# Antibody Fv variants against a DUF4145 domain-containing protein

The target was a DUF4145 domain-containing protein from Nitrosomonadales.

Target sequence: MSGELIEVLREKIRLLDRMQSHLIFSQNDVRKWWQVDAPFDRWNDQQLVSLAALKARFAELQDHLASAMNVVASIENQDTRVFTYVLNYMTQIGVLDDMGDWQKIRDLRNAATHDYTEPDAIKAQHFDQLLQQADFLYAVLYKLKQFIYLTYPESSKKS

Starting Fv, with heavy (HC) and light (LC) chains each numbered sequentially: VH: EVQLVQSGAEVKKPGSSVKVSCKASGYTFTLYFISWVRQAPGQGLEWMGEILPVIDLIYYAQKFQGRVTITADESTSTAYMELSSLRSEDTAVYYCARSPAYKPFVLDYWGQGTLVTVSS VL: NFMLTQPHSVSESPGKTVTISCTRSSGNIKSSYAQWYQQRPGSAPTTVIYRNTKRASGVPDRFSGSIDSSSNSASLTISGLKTEDEADYYCQSPEFVIVTAVFGGGTKLTVL

Computed backbone of the complex, before any changes:
């Protein structure tokens, strides 16, 4: 079939696993001290670095998940000219329940990326949502991997 | 029509092992996870692990890592769970259950259960 | 590593409505999903609700599932309660990173 695209997809999965591992670390690191209602101006420089890492790693994982979804849709001969068509296909194969859930998470990521001038309360809400919504990305990656394993098995099975 | 039929009850001594079988019928065995769940007398349910036979993908609960081995035989459509170094607290009913890969951890059909009693 | 907390027991009269709660201690129950299982004495569990709100095949529409994201909890609601609904009810939620499934402690429903 599309053997080259399947190899691209396998490499993307290896990178996604690494990116997920990094996001999990940042998520756990921030959770050690995070309180959404606490005064934001009391965070020290290490804590601010941890929050920046959380934000960057969340965006990185989501963007590369989107890229992997696109590759799957291409292999399956779906229309990939508009990303909404890719998301619709992901709901058909069970990777997403609802494309609106994905859009909310992308809107969150974009808002958090551009919130430098926002009030501290709004920034805190964005980080709190990033912490909660990381689990959504983990669920999506898991479901995408199960589809890939079943649909594009490696040439060898257990020996 | 989906059925999961388990092996019969067992009585074991501490330190020994038990291997429970789960024979599947009425569906494509290799394309669904088989999970193992146990229930001690008067207690709740506890997930032990699962296997996806088509690719031999196996996950174990951390509590059982190192003592549990889950396998599948595609030719007989049978999954196995082996628990070693048995203790009295391993006395439980052991269930197998099916989960579609596209509905993770939805245990849609269950075996009848296998009572394993560990006594001296 | 998380826990699912359910009430130990609930009771209600035939024809009435009961709600069983299930609170997840960490993570996000909505995106991880909650499942509900019914277990009658001496029997294997059967699926009632899966993926938060979906009824399993053959389950009457008087059974419903819901999520409260603010409390990180799931609920099983049984309306028009019948004596045959008397059973133990378990919620379950997975984690996809350290792949595992966790069950709640179970709720004994008594129909008086």
């Amino acid at each position: 079939m599309s053997g080259e695209l399947i190899e691209v997809l396998r490499e993307k999965i290896r990178l996604l696993d690494r990116m997920q591992s990094h996001l999990i670390f940042s998520q756990n690191d921030v959770r050690k001290w995070w309180q959404v209602d606490a005064p934001f101006d009391r965070w020290n420089d290490q804590q601010l670095v941890s929050l920046a890492a959380l934000k960057a790693r969340f965006a990185e994982l989501q963007d590369h998940l989107a890229s992997a979804m696109n590759v799957v849709a291409s292999i399956e001969n779906q229309d990939t000219r508009v990303f909404t068509y890719v998301l619709n296909y992901m709901t058909q194969i069970g990777v997403l329940d609802d494309m609106g859930d994905w859009q909310k998470i992308r809107d969150l990521r974009n808002a958090a990326t551009h919130d430098y001038t926002e009030p501290d309360a709004i920034k805190a809400q964005h980080f709190d949502q990033l912490l909660q919504q990381a689990d959504f990305l983990y669920a999506v990656l898991y479901k995408l991997k199960q589809f890939i394993y079943l649909t594009y098995p490696e040439s060898s099975k257990k020996s | 029509e989906v059925q999961l039929v388990q092996s019969g009850a067992e009585v074991k001594k501490p330190g020994s092992s038990v291997k429970v079988s789960c024979k599947a019928s009425g569906y494509t065995f290799t394309l669904y996870f088989i999970s193992w769940v146990r229930q001690a007398p008067g207690q709740g349910l506890e997930w032990m692990g699962e296997i996806l036979p088509v690719i031999d993908l196996i996950y174990y609960a951390q509590k059982f890592q190192g003592r549990v081995t889950i396998t599948a035989d595609e030719s007989t459509s049978t999954a196995y769970m082996e628990l070693s170094s048995l203790r009295s607290e391993d006395t439980a009913v052991y269930y197998c259950a099916r989960s579609p890969a596209y509905k993770p951890f939805v245990l849609d059909y269950w075996g009848q259960g296998t009572l394993v009693t560990v006594s001296s | 590593n998380f826990m699912l907390t359910q009430p130990h027991s609930v009771s209600e009269s035939p024809g009435k409505t009961v709600t069983i709660s299930c609170t997840r201690s960490s993570g996000n129950i909505k995106s991880s999903y909650a499942q509900w299982y019914q277990q009658r004495p001496g029997s294997a569990p059967t699926t009632v609700i899966y993926r938060n709100t979906k009824r399993a095949s053959g389950v009457p529409d008087r059974f419903s599932g819901s999520i409260d994201s603010s409390s990180n909890s799931a609920s099983l609601t049984i309306s028009g309660l019948k004596t045959e609904d008397e059973a133990d009810y378990y919620c379950q939620s997975p984690e996809f990173v350290i792949v595992t499934a966790v069950f709640g402690g179970g709720t004994k429903l008594t129909v008086l």

All structures and binding outcomes described here were predicted by computation, and none was measured in an assay.

## 1. LC Tyr33→Thr

In the starting design, which served as the first reference, LC Tyr33 of CDR-L1 lay against target Asp97 and hydrogen-bonded to both it and target Lys143. Replacement with threonine was predicted to destabilize the complex and was not kept. The candidate could not be placed reliably on the target, but threonine was probably too short to reach the two charged partners.

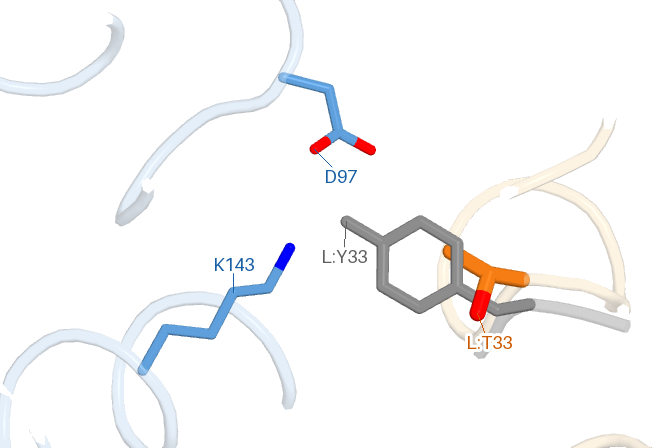
LC Tyr33→Thr beside target Asp97 and Lys143, with the old side chain in gray, the new one in orange and target residues in blue. The close-ups each come from a single predicted structure, whose polar contacts are dashed; some don't hold up in repeat predictions, and the text doesn't count them.

## 2. HC Pro104→Glu

Glutamate replaced HC Pro104, a CDR-H3 residue that rested against Tyr142 and Lys143 on a target helix. A large destabilization was predicted, and proline stayed. No dependable binding geometry emerged. The loss of proline's compact ring and backbone restraint may have outweighed any attraction between glutamate and the lysine.

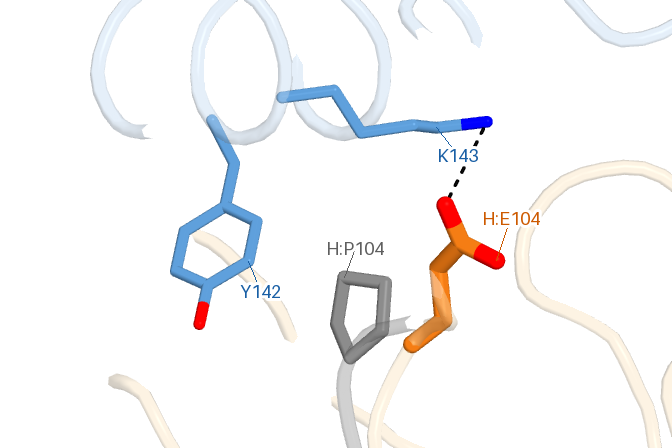
HC Pro104→Glu with target Tyr142 and Lys143.

## 3. LC Asn28→Arg

LC Asn28 in CDR-L1 hydrogen-bonded to the backbone of target Gln132 and sat against target Asp135, which also bonded to its main chain. Arginine here was predicted to destabilize the complex strongly and was discarded. Its contacts were uncertain. A long, flexible, positive side chain apparently suited this site poorly, despite the nearby aspartate.

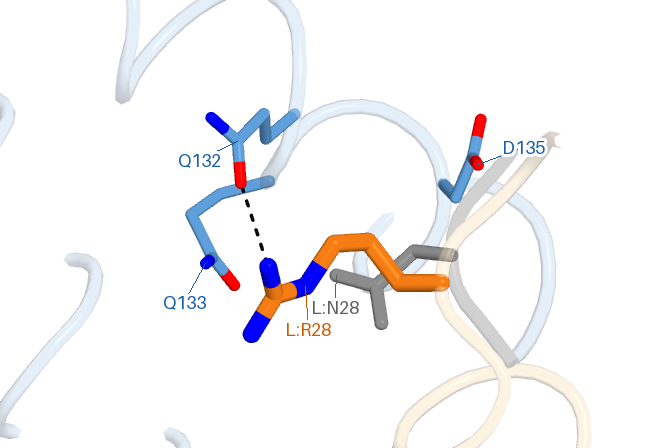
LC Asn28→Arg with target Gln132, Gln133 and Asp135.

## 4. HC Asp56→Glu

This candidate lengthened HC Asp56, a CDR-H2 residue with no persistent target contact, to glutamate. Predicted stability was essentially unchanged, so the reference stood. Glutamate also found no lasting partner, which probably explained why the extra methylene mattered little.

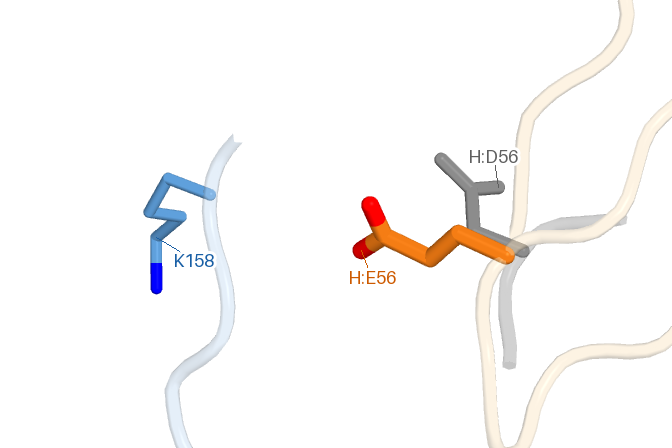
HC Asp56→Glu with target Lys158.

## 5. HC Phe33→Ile

The ring of HC Phe33 in CDR-H1 leaned on target Gln146. Exchanging it for isoleucine was predicted to destabilize the complex, and the candidate was dropped. Its position on the target was unresolved. Hydrophobicity alone seemed insufficient, perhaps because a branched side chain met the glutamine's flat amide less well than a ring did.

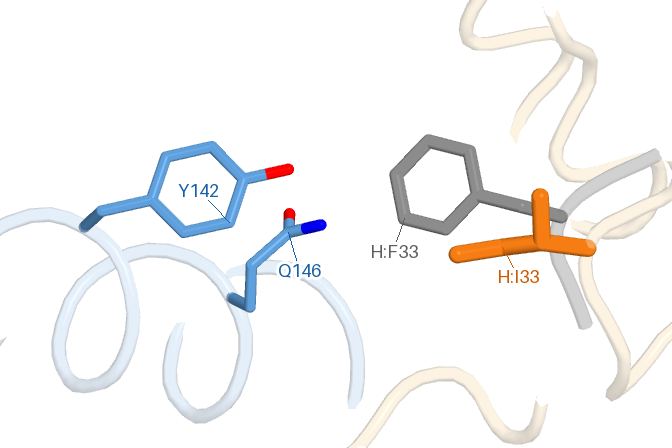
HC Phe33→Ile with target Tyr142 and Gln146.

## 6. LC Tyr33→Arg

Arginine took the place of LC Tyr33, which bridged target Asp97 and Lys143. The complex was predicted to be greatly destabilized, so tyrosine remained. No trustworthy arrangement was obtained. Arginine could in principle pair with the aspartate but may have been repelled by the lysine, whereas tyrosine's neutral hydroxyl could serve both as hydrogen-bond donor and acceptor.

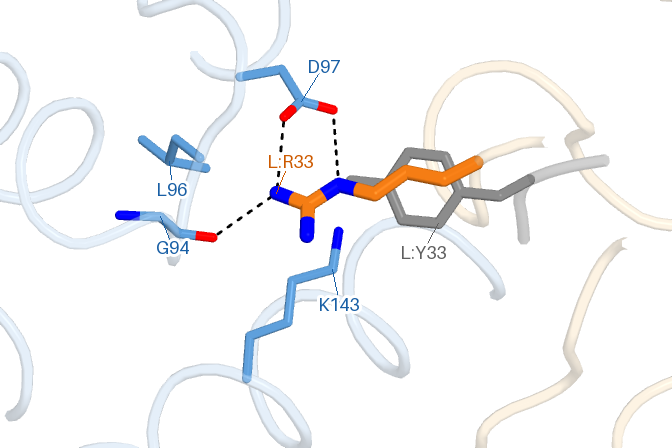
LC Tyr33→Arg with target Gly94, Leu96, Asp97 and Lys143.

## 7. LC Asn28→Tyr

LC Asn28, the partner of target Gln132 and Asp135, was changed to tyrosine. This left predicted stability about the same and was not carried forward. Tyrosine preserved the Asp135 contacts and hydrogen-bonded to target Gln133 instead of the Gln132 backbone, while HC Ala101 gained packing against target Leu150. One polar contact plausibly compensated for the other, and the site appeared to have room for a larger residue.

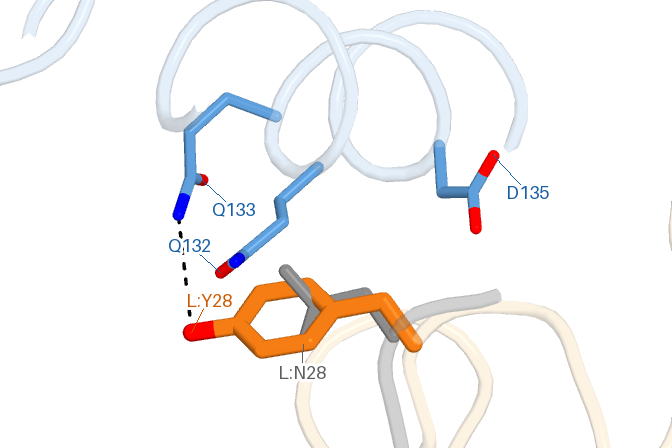
LC Asn28→Tyr with target Gln132, Gln133 and Asp135.

## 8. HC Ala101→Val

HC Ala101 in CDR-H3 only grazed target Gln146 and Leu150. Valine was predicted neither to stabilize nor to destabilize the complex appreciably, and alanine was retained. The new side chain merely brushed Gln146. That glutamine gained a hydrogen bond from HC Tyr59 but lost its packing with HC Phe33. LC Asn28 also settled against target Gln132, and LC Arg51 no longer lay near the like-charged target Lys143. These shifts may have cancelled out.

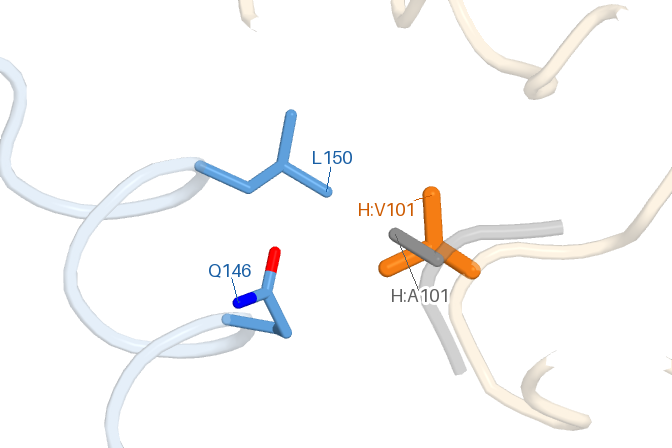
HC Ala101→Val with target Gln146 and Leu150.

## 9. LC Asn28→Ile

Isoleucine removed the side-chain amide of LC Asn28, the residue bonded to target Gln132 and Asp135. The prediction was a destabilized complex, and the reference was kept. Although the new contacts could not be established, isoleucine's side chain cannot form hydrogen bonds, which may have set it apart from asparagine and tyrosine.

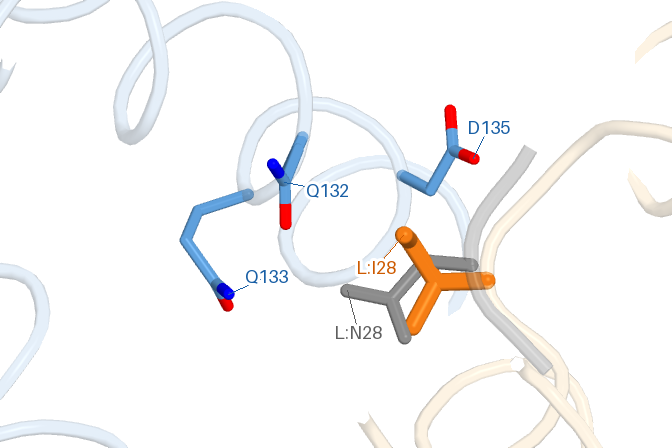
LC Asn28→Ile with target Gln132, Gln133 and Asp135.

## 10. LC Asn28→Lys

Lysine was substituted for LC Asn28 at the same contact with target Gln132 and Asp135. It was predicted to destabilize the complex severely and was set aside. No reliable structure was available to explain this. Together with arginine, however, it suggested that long, positive side chains were tolerated even less here than a nonpolar one.

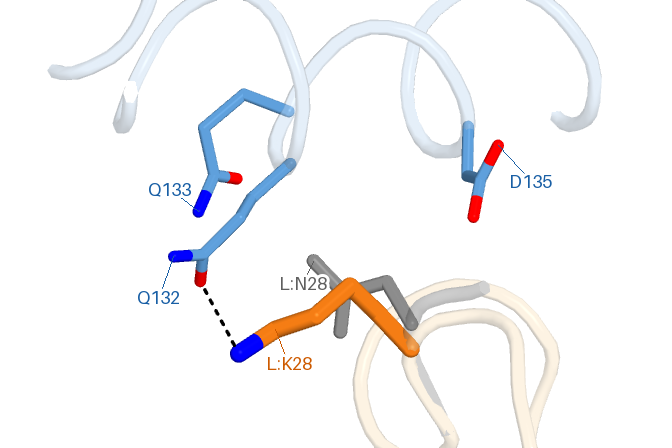
LC Asn28→Lys with target Gln132, Gln133 and Asp135.

## 11. HC Phe33→His

Histidine replaced HC Phe33, whose ring rested on target Gln146. This candidate was predicted to stabilize the complex greatly and became the reference. HC His33 hydrogen-bonded to Gln146, while HC Ile55 gained contact with target Pro153 and HC Ala101 with target Leu150. Histidine probably suited the glutamine because it kept a flat ring and added polar nitrogens, which both phenylalanine and isoleucine lack.

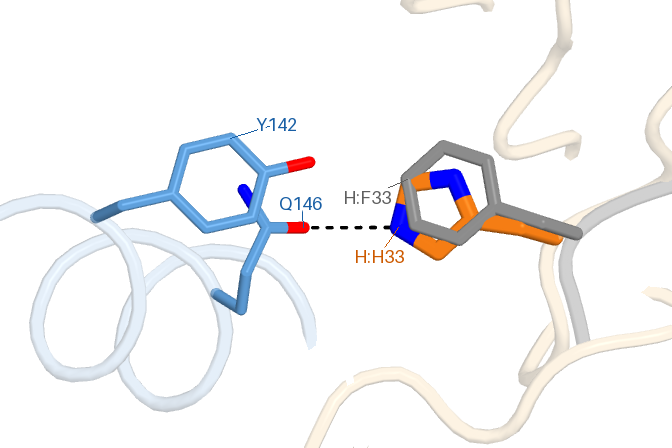
HC Phe33→His with target Tyr142 and Gln146.

## 12. LC Ser32→Tyr

In the new reference, LC Ser32 of CDR-L1 had no consistent contact with the target. Its replacement with tyrosine was predicted to stabilize the complex and was carried forward alongside HC His33. The tyrosine lay against target Asp135 and hydrogen-bonded to it, although HC Pro104 lost contact with target Lys143. The likely benefit was reach, since the ring could carry a hydroxyl across a gap too wide for serine.

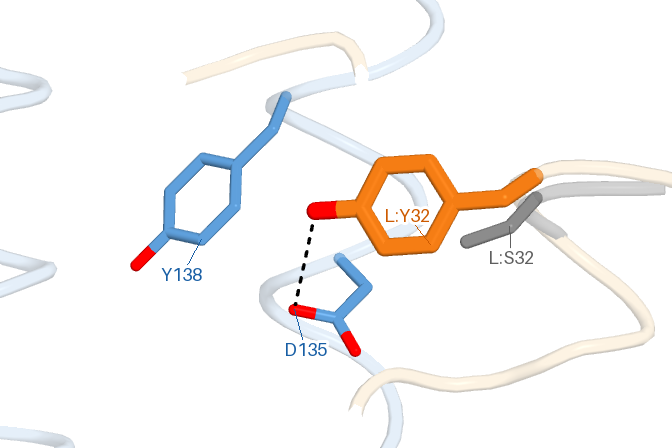
LC Ser32→Tyr with target Asp135 and Tyr138.

## 13. HC Tyr102→Leu

HC Tyr102 in CDR-H3, which engaged no target residue consistently, was changed to leucine. Stabilization of the complex was predicted, making this candidate the reference. Leucine nestled against target Lys143, Gln146 and Phe147, and HC Leu52 shifted from target Leu150 to Tyr149. The smaller nonpolar side chain presumably fitted against the phenylalanine ring and the carbon stems of lysine and glutamine more easily than tyrosine could.

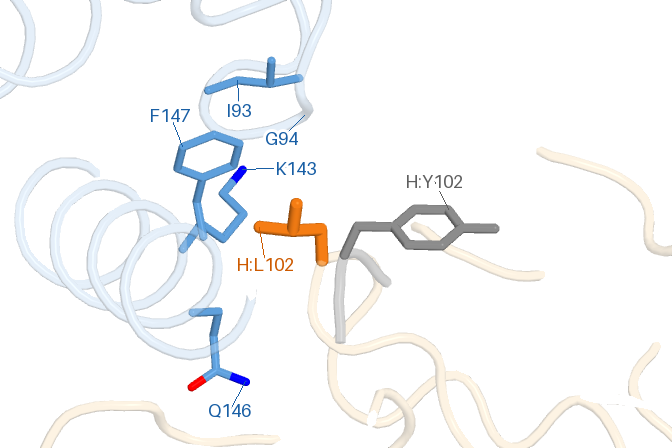
HC Tyr102→Leu with target Ile93, Gly94, Lys143, Gln146 and Phe147.

## 14. LC Val99→Ile

LC Val99 in CDR-L3, which touched target Tyr142, was enlarged to isoleucine. The complex was predicted to be about as stable as the reference, so valine stayed. Isoleucine met the same tyrosine and nothing new, suggesting that either branched side chain sufficed.

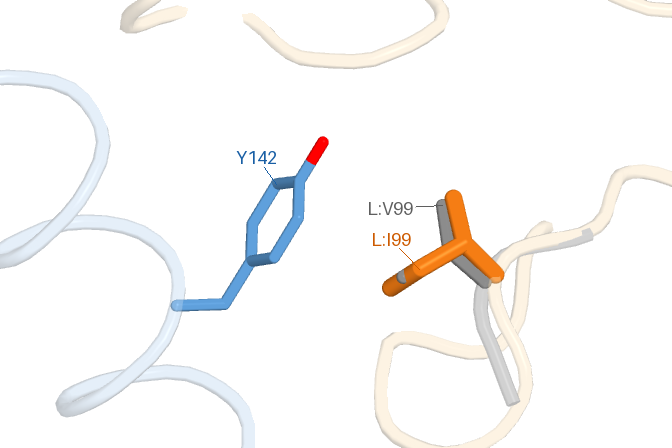
LC Val99→Ile with target Tyr142.

## 15. LC Arg51→Ala

LC Arg51 in CDR-L2, which formed a salt bridge with target Asp97, was cut back to alanine. Little change in stability was predicted, and the replacement was not adopted. Alanine made no lasting contact, but HC Leu52 regained target Leu150, HC Pro104 regained target Lys143, and LC Ser31 hydrogen-bonded to the backbone of target Phe136. The salt bridge may have contributed little, or these gains may have offset its loss.

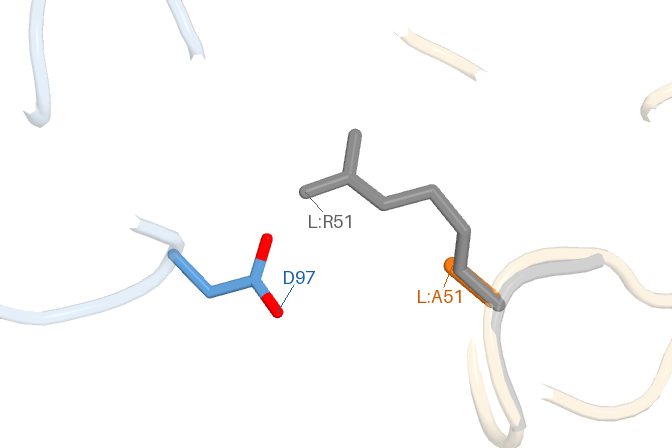
LC Arg51→Ala with target Asp97.

## The final design and what the predictions favored

Candidate 13 was the best overall. It combined HC Phe33→His, LC Ser32→Tyr and HC Tyr102→Leu, and was predicted to form a far more stable complex than the starting design, with a confidently modelled interface.

Final sequence: VH: EVQLVQSGAEVKKPGSSVKVSCKASGYTFTLYHISWVRQAPGQGLEWMGEILPVIDLIYYAQKFQGRVTITADESTSTAYMELSSLRSEDTAVYYCARSPALKPFVLDYWGQGTLVTVSS VL: NFMLTQPHSVSESPGKTVTISCTRSSGNIKSYYAQWYQQRPGSAPTTVIYRNTKRASGVPDRFSGSIDSSSNSASLTISGLKTEDEADYYCQSPEFVIVTAVFGGGTKLTVL

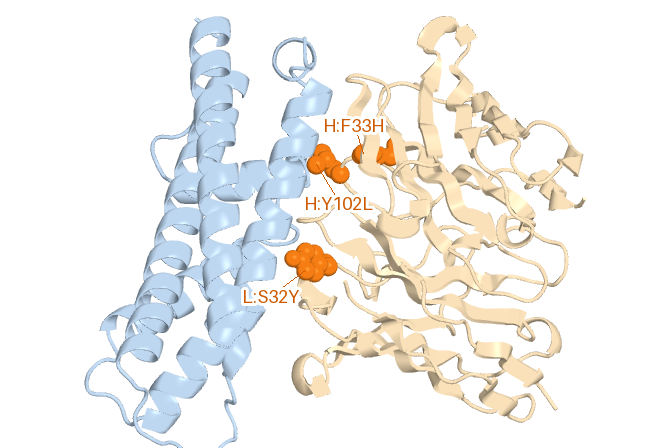
The whole final complex, with the target in pale blue, the binder in pale orange and side chains that differ from the start as orange spheres.

The predictions favored uncharged hydrogen-bonding side chains opposite the polar residues of this mostly helical site. These were histidine at HC 33 for target Gln146, tyrosine at LC 32 for target Asp135, and tyrosine at LC 33 between target Asp97 and Lys143. At LC 28, asparagine and tyrosine served about equally.

For packing, they favored leucine at HC 102 against target Lys143, Gln146 and Phe147, and proline at HC 104 against target Tyr142, which accepted either valine or isoleucine at LC 99. Nonpolar CDR-H2 residues covered target Tyr149 and Pro153, and LC Phe96 and Val97 covered target Ile24, Tyr138, Ala139 and Tyr142, although these binder positions were not varied.

The predictions weighed most heavily against introducing charge at established contacts, namely arginine or lysine at LC 28, arginine at LC 33 and glutamate at HC 104, even though an opposite charge lay nearby on the target in each case. They also disfavored isoleucine at HC 33 or LC 28 and threonine at LC 33.